Biochemist: How does the starting antibody Fv sit on its target, an OmpR/PhoB-type domain-containing protein from Enterobacterales?

Target: MKFSGVTVDLAARVIHRGEEEVHLTPIEFRLLAVLLNNAGKVLTQRQLLNQVWGPNAVEHSHYLRIYMGHLRQKLEQDPARPRHFITETGIGYRFML

Starting design: VH: QVQLQESGPGLVKPSETLSLTCTVSGFITRRNLLHWVRQAPGKGLEWLGVIRLGQPPSYNTPFTSRLTISVDTSKNQFSLKLSSVTAADTAVYYCARVDGKGNKHWGQGTLVTVSS VL: EIVLTQSPDFQSVTPKEKVTITCRASQSVDKVLHWYQQKPDQSPKLLIKHASKLASGIPSRFSGSGSGTDFTLTINSLEAEDAATYYCQQVYSDPRTFGQGTKLEIK

In silico complex, binder last:
């Protein structure tokens, strides 16, 4: 999977920006994997919280907002104007190529 | 320090396959990017392609039908094969390795001449 | 394909002067651009990675700047050993491409 100078190998858990490796925490990587495996689909906050943190975490939407911010900071060209990690207002998030 | 050494024939006949091997003094790992770059005499640098373990190689567009890059981890080597060569393929060929921190090490280069 | 155009192609310079080399990309490469030094009959050596990060072992007189399409390599007090050809390379997208090179000679 490649986008905007980023290369992701989900099986090996290796991410590059250009030629330099980007380190993701286990949660950040799990969130990224869920988004990439559903590229183009809107995933609700509940779906993402459940898949990344488990069913007991579905009330903690602030975790999702924080970790989406982390992915944007590490992987977007301009974290303030994301091209790939898109907020779908009132619904959840979507990964776009 | 990591060292790279290109090896292979210095003279290749037109229409034949150019075959080079790069030997790495350390281990090749999944975190490494392994490149081939060439430079025709008196000309600039031309990127040929890159490979990482467990991924298909990426080739420069003019070479997609003629170029094969492969890795042999048991020998700590990666290789280049360029088929159907012409005089335009005469160049110094460099291998290079990038580690996870972005440090890049080059081989010394080997001149390959394509001539009858 | 992303074309990189360097300027100047050639420059004759005096030791201890400041030297500036530019690289312009045909489309944005963010900061994902490297600079290399190549001396005659030697392999290239990485000087600057990601537009502005000095590579290991490179003297601090070398610096880089820029983002998007316009990039600059600066040598802040040229030494005789800096006579070489300099290349930019974008590593933002495949195929990766090099600029045409800038040759520096000592007067």
């Amino acid at each position: 999977m490649k986008f905007s100078g980023v290369t992701v190998d989900l099986a090996a858990r290796v991410i590059h920006r250009g030629e330099e490796e980007v380190h993701l925490t286990p949660i950040e990587f799990r969130l990224l994997a869920v988004l990439l495996n559903n590229a183009g689909k809107v995933l609700t906050q509940r779906q993402l919280l459940n898949q990344v943190w488990g069913p007991n975490a579905v009330e903690h939407s602030h975790y999702l907002r924080i970790y989406m911010g982390h992915l944007r900071q590490k992987l977007e060209q301009d974290p303030a104007r994301p091209r790939h990690f898109i907020t779908e207002t009132g619904i959840g998030y979507r990964f776009m190529l | 320090q990591v060292q790279l050494q290109e090896s292979g024939p210095g003279l290749v006949k037109p229409s034949e396959t150019l075959s080079l091997t790069c030997t790495v003094s350390g281990f090749i790992t999944r975190r490494n990017l392994l490149h081939w770059v060439r430079q025709a005499p008196g000309k600039g640098l031309e990127w040929l392609g890159v490979i990482r373990l467990g991924q298909p190689p990426s080739y420069n567009t003019p070479f997609t039908s003629r170029l094969t890059i492969s890795v042999d981890t048991s020998k700590n080597q990666f290789s280049l094969k360029l088929s159907s060569v012409t005089a335009a393929d005469t160049a110094v060929y460099y291998c290079a390795r990038v580690d996870g921190k972005g440090n890049k090490h080059w081989g010394q280069g080997t001149l390959v001449t394509v001539s009858s | 394909e992303i074309v990189l155009t360097q300027s100047p192609d050639f420059q004759s310079v005096t030791p201890k002067e400041k030297v500036t080399i530019t690289c312009r990309a045909s489309q944005s490469v963010d900061k994902v651009l490297h600079w290399y030094q190549q001396k005659p009959d030697q392999s290239p050596k990485l000087l600057i990675k990601h537009a502005s990060k000095l590579a290991s072992g490179i003297p601090s007189r070398f610096s880089g700047s820029g983002s998007g399409t316009d990039f600059t390599l600066t040598i802040n007090s040229l030494e005789a050993e800096d006579a070489a050809t300099y290349y930019c390379q974008q590593v933002y997208s495949d195929p990766r491409t090099f600029g045409q090179g800038t040759k520096l000679e000592i007067k």

Structural biologist: Every structure and binding effect here is a computational prediction, not a measurement. Numbering is sequential along each chain; H: and L: mark the binder's heavy and light chains, and unprefixed residues are the target's.

The Fv surrounds Glu19, which forms salt bridges with H:Lys104 and L:Arg96, hydrogen-bonds to H:His35, and lies against H:Leu33, H:Val98 and L:Val91. Nearby, L:Lys53 pairs with Glu20 and H:Arg31 with Glu21.

Biochemist: Taking that as the working design, can L:V91K/L:Y92H out-bind it?

Structural biologist: No, it is predicted to fall far short. L:Val91 touches Glu19, while L:Tyr92 covers Ser4 and Gly5 and hydrogen-bonds to Gln77. The variant has no reliable pose; lysine may be too long for this space despite its complementary charge.

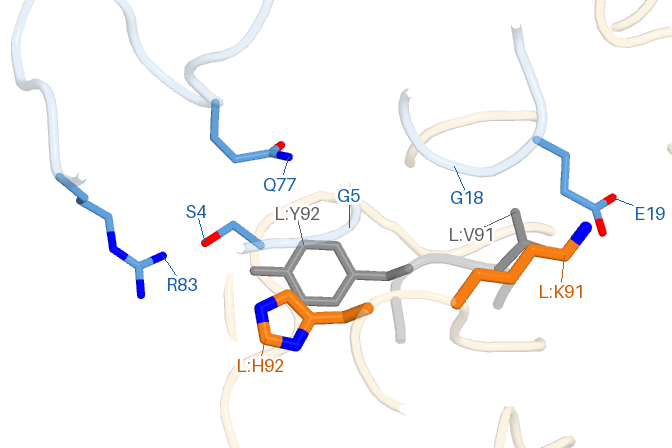
L:V91K/L:Y92H near Ser4, Glu19 and Gln77, with old side chains gray, new ones orange and target residues blue. Only one of the repeated predictions is pictured each time, with dashes for its possible hydrogen bonds; the description keeps to bonds found in a majority of the models.

Biochemist: Does H:L33V/H:R52K retain less affinity?

Structural biologist: Yes, less predicted affinity. H:Leu33 rests against His16 and Glu19, and H:Arg52 pairs with Asp9. The new contacts are uncertain, though the shorter valine might cover less surface.

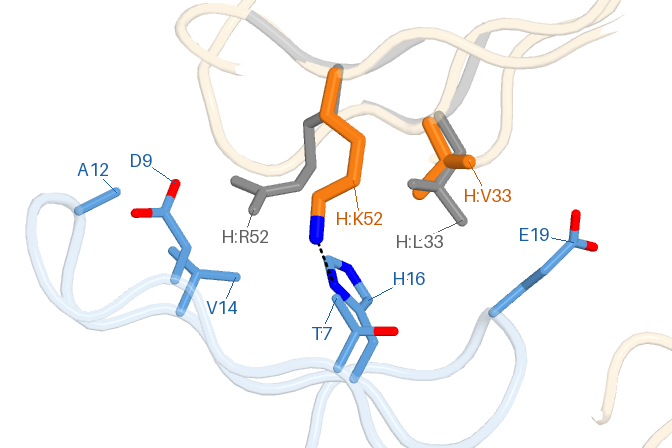
H:L33V/H:R52K near Asp9, His16 and Glu19.

Biochemist: Does binding get worse or better with H:V98W/H:D99T/H:G100R/H:K104E?

Structural biologist: Far worse, the prediction says, with no dependable placement. H:Asp99 only grazes Glu19, but H:Gly100 makes a backbone hydrogen bond with Glu21. Added bulk could distort this loop, and glutamate replacing H:Lys104 could repel Glu19.

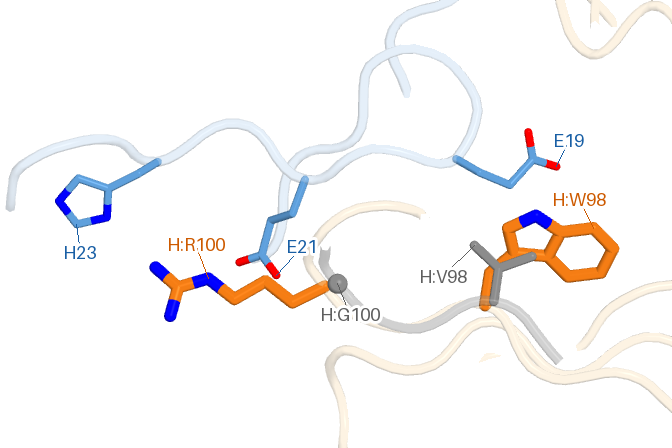
H:V98W/H:G100R near Glu19, Glu21 and His23.

Biochemist: Does L:V91N/L:Y92H make the binder stickier?

Structural biologist: No, far less sticky as modelled, and its position is unclear. Valine against Glu19 and tyrosine over Ser4 again give way to more polar residues. Both designs share L:Y92H, so I cannot blame position 91 alone.

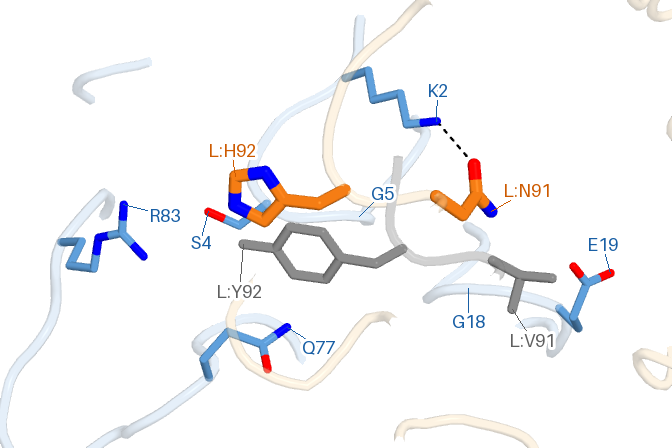
L:V91N/L:Y92H near Ser4, Gly5 and Glu19.

Biochemist: Does H:V98F/L:D30E/L:D94N/L:R96K make it a better binder?

Structural biologist: No, a far worse one, by prediction. The original light-chain residues form salt bridges with Arg17, Lys2 and Glu19, respectively. No trustworthy pose emerges, but phenylalanine may crowd Glu19, and lysine cannot reproduce arginine's hydrogen-bond geometry.

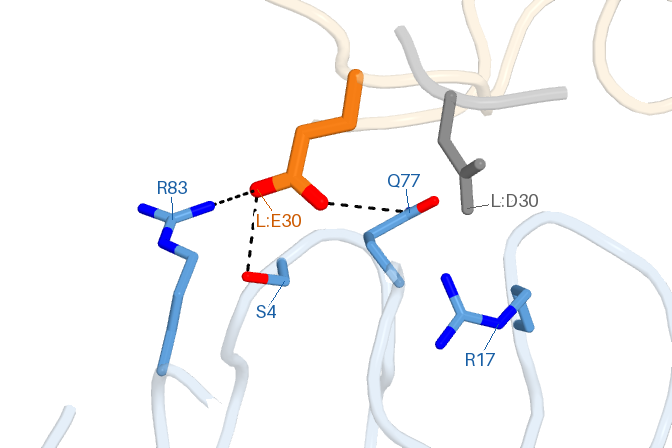
L:D30E near Arg17, Gln77 and Arg83.

Biochemist: Is H:R52L/L:V32L tolerated without loss of affinity?

Structural biologist: Yes, and predicted affinity even improves greatly, making this the working design. H:Leu52 trades the Asp9 salt bridge for packing against His16. Where L:Val32 only brushes Gly18, leucine reaches Gly5, Arg17 and Gly18. Glycines leave backbone exposed, which the longer side chain plausibly covers better.

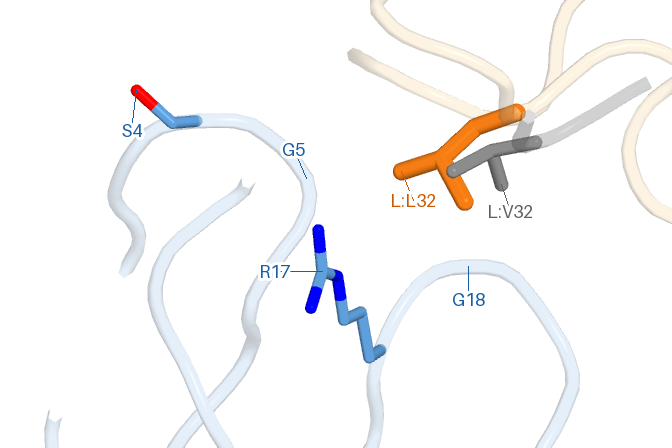
L:V32L near Gly5, Arg17 and Gly18.

Biochemist: Can L:K31D/L:S52T out-bind that?

Structural biologist: Yes, it is predicted to, and both edits carry forward. L:Lys31 has no lasting contact, whereas aspartate forms a salt bridge with Arg17. Neither residue at L:52 engages the target, so the charge reversal is the likelier cause, though it is not isolated.

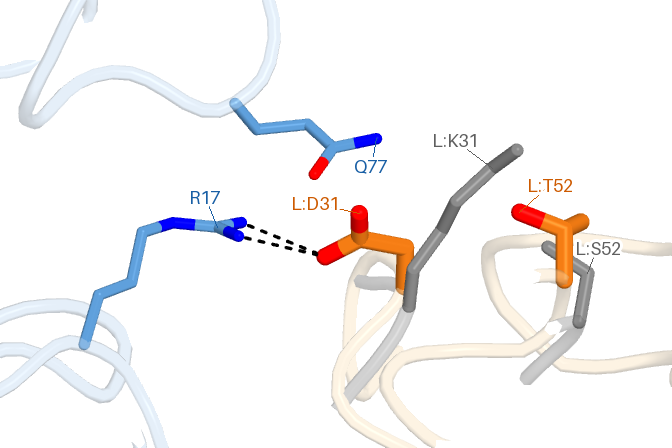
L:K31D/L:S52T with Arg17 and Gln77.

Biochemist: Does H:R30K/L:D31E/L:L32V/L:Y92H retain less affinity than the working design?

Structural biologist: Yes, far less, as computed. L:Glu31 keeps the Arg17 bridge, but H:Lys30 loses arginine's bridge to Asp9, and L:Val32 withdraws from Gly5 and Arg17. L:His92 still touches Ser4 but lacks the backbone hydrogen bond that tyrosine now makes with Gly5. These losses may add up.

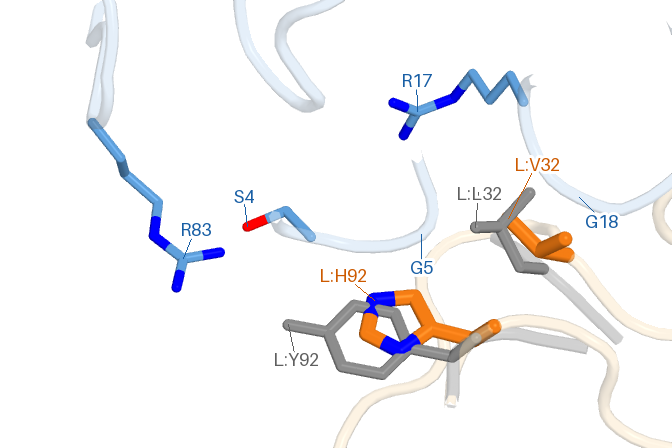
L:L32V/L:Y92H near Ser4, Gly5 and Gly18.

Biochemist: Is binding worse or better with H:R30I/H:L52R/L:D30N/L:K53R?

Structural biologist: Most likely neither; the prediction is a tie, so the working design stays. H:Ile30 gives up Asp9 and lies against Ala12 and Val14, while H:Arg52 leaves His16 to pair with Asp9. L:Asn30 keeps Gln77 but loses aspartate's current bridge to Arg83, and L:Arg53 still pairs with Glu20. Gains and losses may cancel.

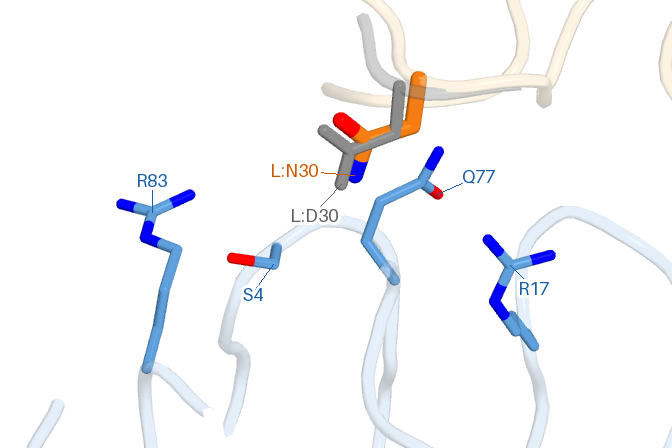
L:D30N near Gln77 and Arg83.

Biochemist: Does H:G100H/L:D30Y/L:D31E/L:L32W make it stickier?

Structural biologist: No, it is expected to be far less sticky. The edits replace the glycine bonded to Glu21, the aspartates paired with Arg83 and Arg17, and the leucine over Gly5 and Gly18. Every replacement is larger, suggesting crowding, but there is no reliable pose to confirm it.

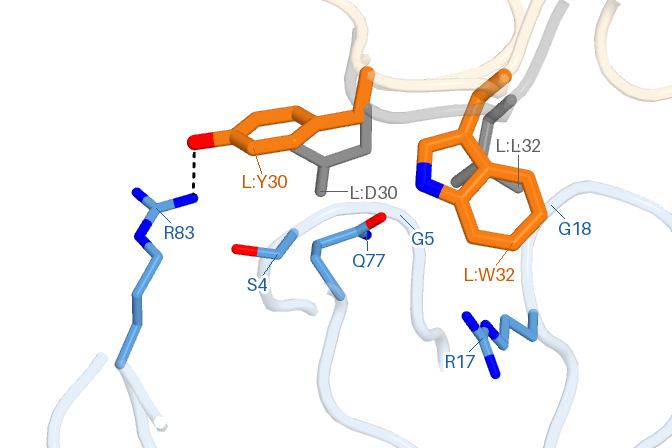
L:D30Y/L:L32W near Gly5, Arg17 and Arg83.

Biochemist: Does L:D30S/L:L32F make a better binder?

Structural biologist: No, the prediction is a far worse one. L:Ser30 keeps Gln77 but loses the Arg83 bridge, and L:Phe32 touches the same residues as leucine. The tied design also lacks that bridge, so contacts alone do not explain the drop. Perhaps a rigid ring fits less well.

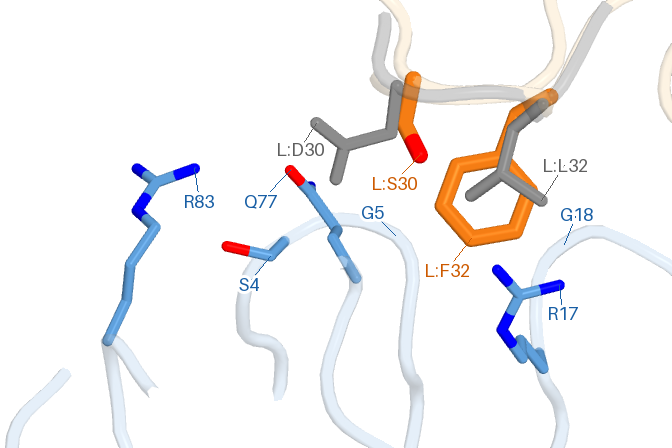
L:D30S/L:L32F near Gly5, Gly18 and Arg83.

Biochemist: Is H:T29D/H:L33Y/L:K53R/L:D94S tolerated without losing affinity?

Structural biologist: Yes, computed affinity even improves, and this becomes the working design. H:Leu33 by now touches only Glu19, whereas tyrosine spans His16 too, plausibly thanks to its broad ring. L:Arg53 keeps the Glu20 bridge, and H:29 makes no stable contact either way. The gain comes despite L:Ser94 losing the Lys2 bridge, and H:Lys104 and L:Lys49 losing theirs to Glu19 and Glu20.

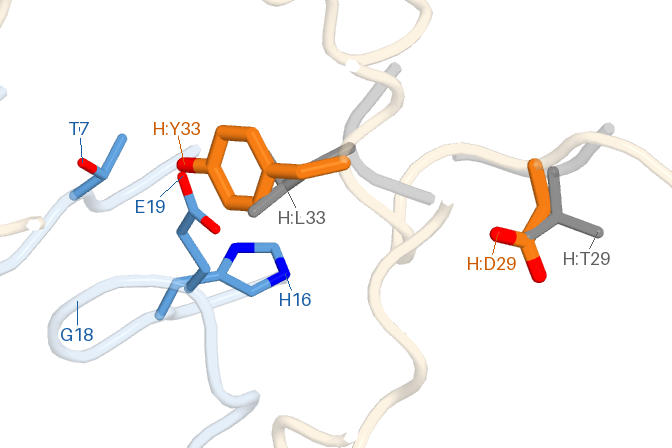
H:T29D/H:L33Y with His16 and Glu19.

Biochemist: Can H:R30I/H:Y33L out-bind it?

Structural biologist: No, it falls short in the prediction. H:Ile30 settles against Ala12 and Val14, which arginine now only skims, but H:Leu33 loses His16. Because H:R30I also appears in the tied design, I suspect the missing ring.

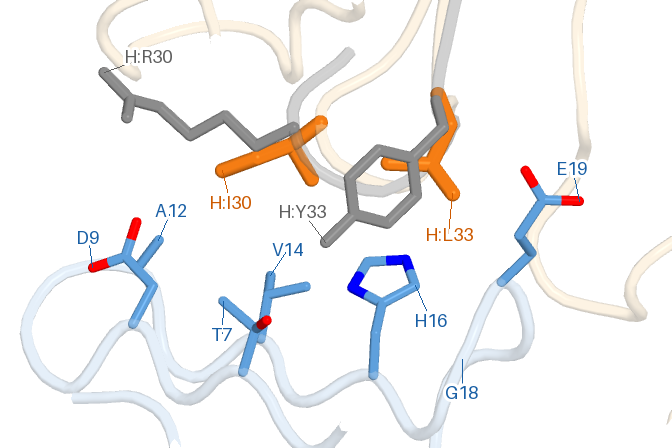
H:R30I/H:Y33L near Ala12, Val14 and His16.

Biochemist: Does H:Y33Q/L:Y92L retain less affinity?

Structural biologist: Yes, modelled affinity drops. H:Gln33 keeps Glu19 and hydrogen-bonds to the Gly18 backbone, but both it and H:Leu52 lose His16. L:Leu92 touches Ser4 as tyrosine does. This again suggests that covering His16 matters, although either edit could contribute.

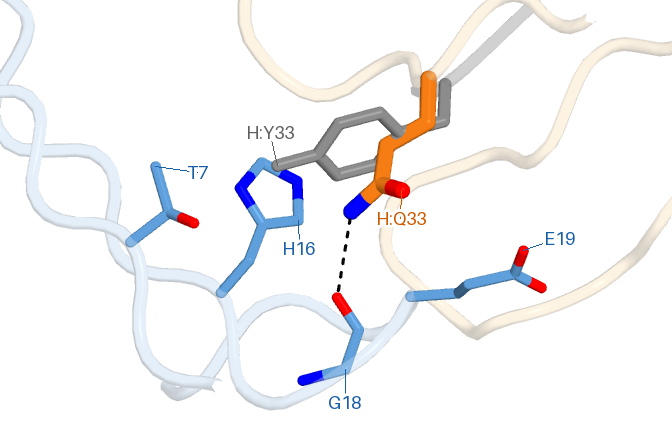
H:Y33Q near His16, Gly18 and Glu19.

Biochemist: Does binding get worse or better with H:L52H/H:V98K/H:K101Y/L:L32Q?

Structural biologist: Far worse, by prediction. H:Lys101 hardly reaches Glu20, but the other edits put polar groups where nonpolar ones meet His16, Glu19 and the Gly5/Gly18 patch. Disrupted packing is plausible, though the variant cannot be placed with confidence.

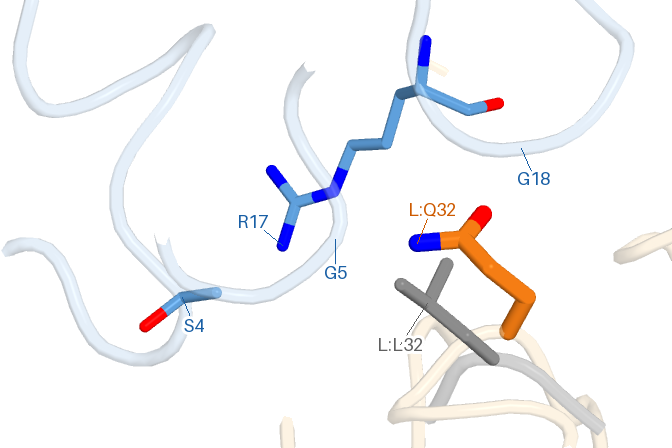
L:L32Q near Gly5, Arg17 and Gly18.

Biochemist: Which design is best overall?

Structural biologist: The one carrying H:T29D/H:L33Y/H:R52L and L:K31D/L:V32L/L:S52T/L:K53R/L:D94S. It is predicted to bind far better than the start, with a confidently modelled interface.

Its sequence: VH: QVQLQESGPGLVKPSETLSLTCTVSGFIDRRNYLHWVRQAPGKGLEWLGVILLGQPPSYNTPFTSRLTISVDTSKNQFSLKLSSVTAADTAVYYCARVDGKGNKHWGQGTLVTVSS VL: EIVLTQSPDFQSVTPKEKVTITCRASQSVDDLLHWYQQKPDQSPKLLIKHATRLASGIPSRFSGSGSGTDFTLTINSLEAEDAATYYCQQVYSSPRTFGQGTKLEIK

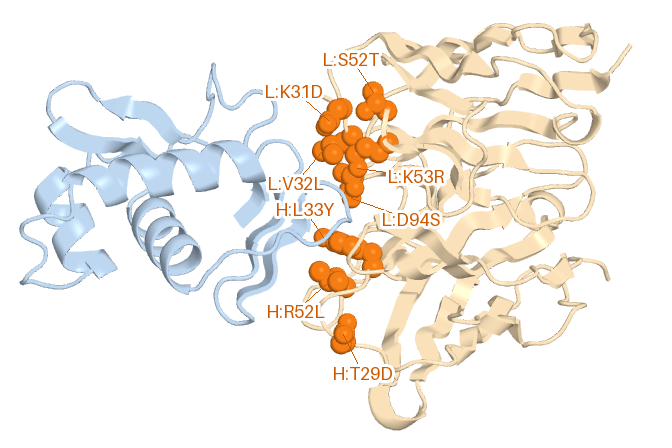
The final complex, with the target pale blue, the binder pale orange and side chains that differ from the start as orange spheres.

Biochemist: What does this target want from a binder?

Structural biologist: The predictions favor enclosing Glu19 with H:His35, L:Arg96 and small nonpolar residues at H:98 and L:91. They favor tyrosine at H:33 across His16 and Glu19, leucine at L:32 against Gly5 and Gly18, and keeping H:Gly100 and L:Tyr92. Around these, charges should complement the target: basic at H:31 and L:53 for Glu21 and Glu20, and acidic at L:31 for Arg17. H:30, H:52 and L:94 look more permissive.

Since the edits come in groups, these preferences are inferences. The predictions argue against bulky or polar replacements for the valines beside Glu19, giving up the ring at H:33, and making L:32 smaller, aromatic or polar.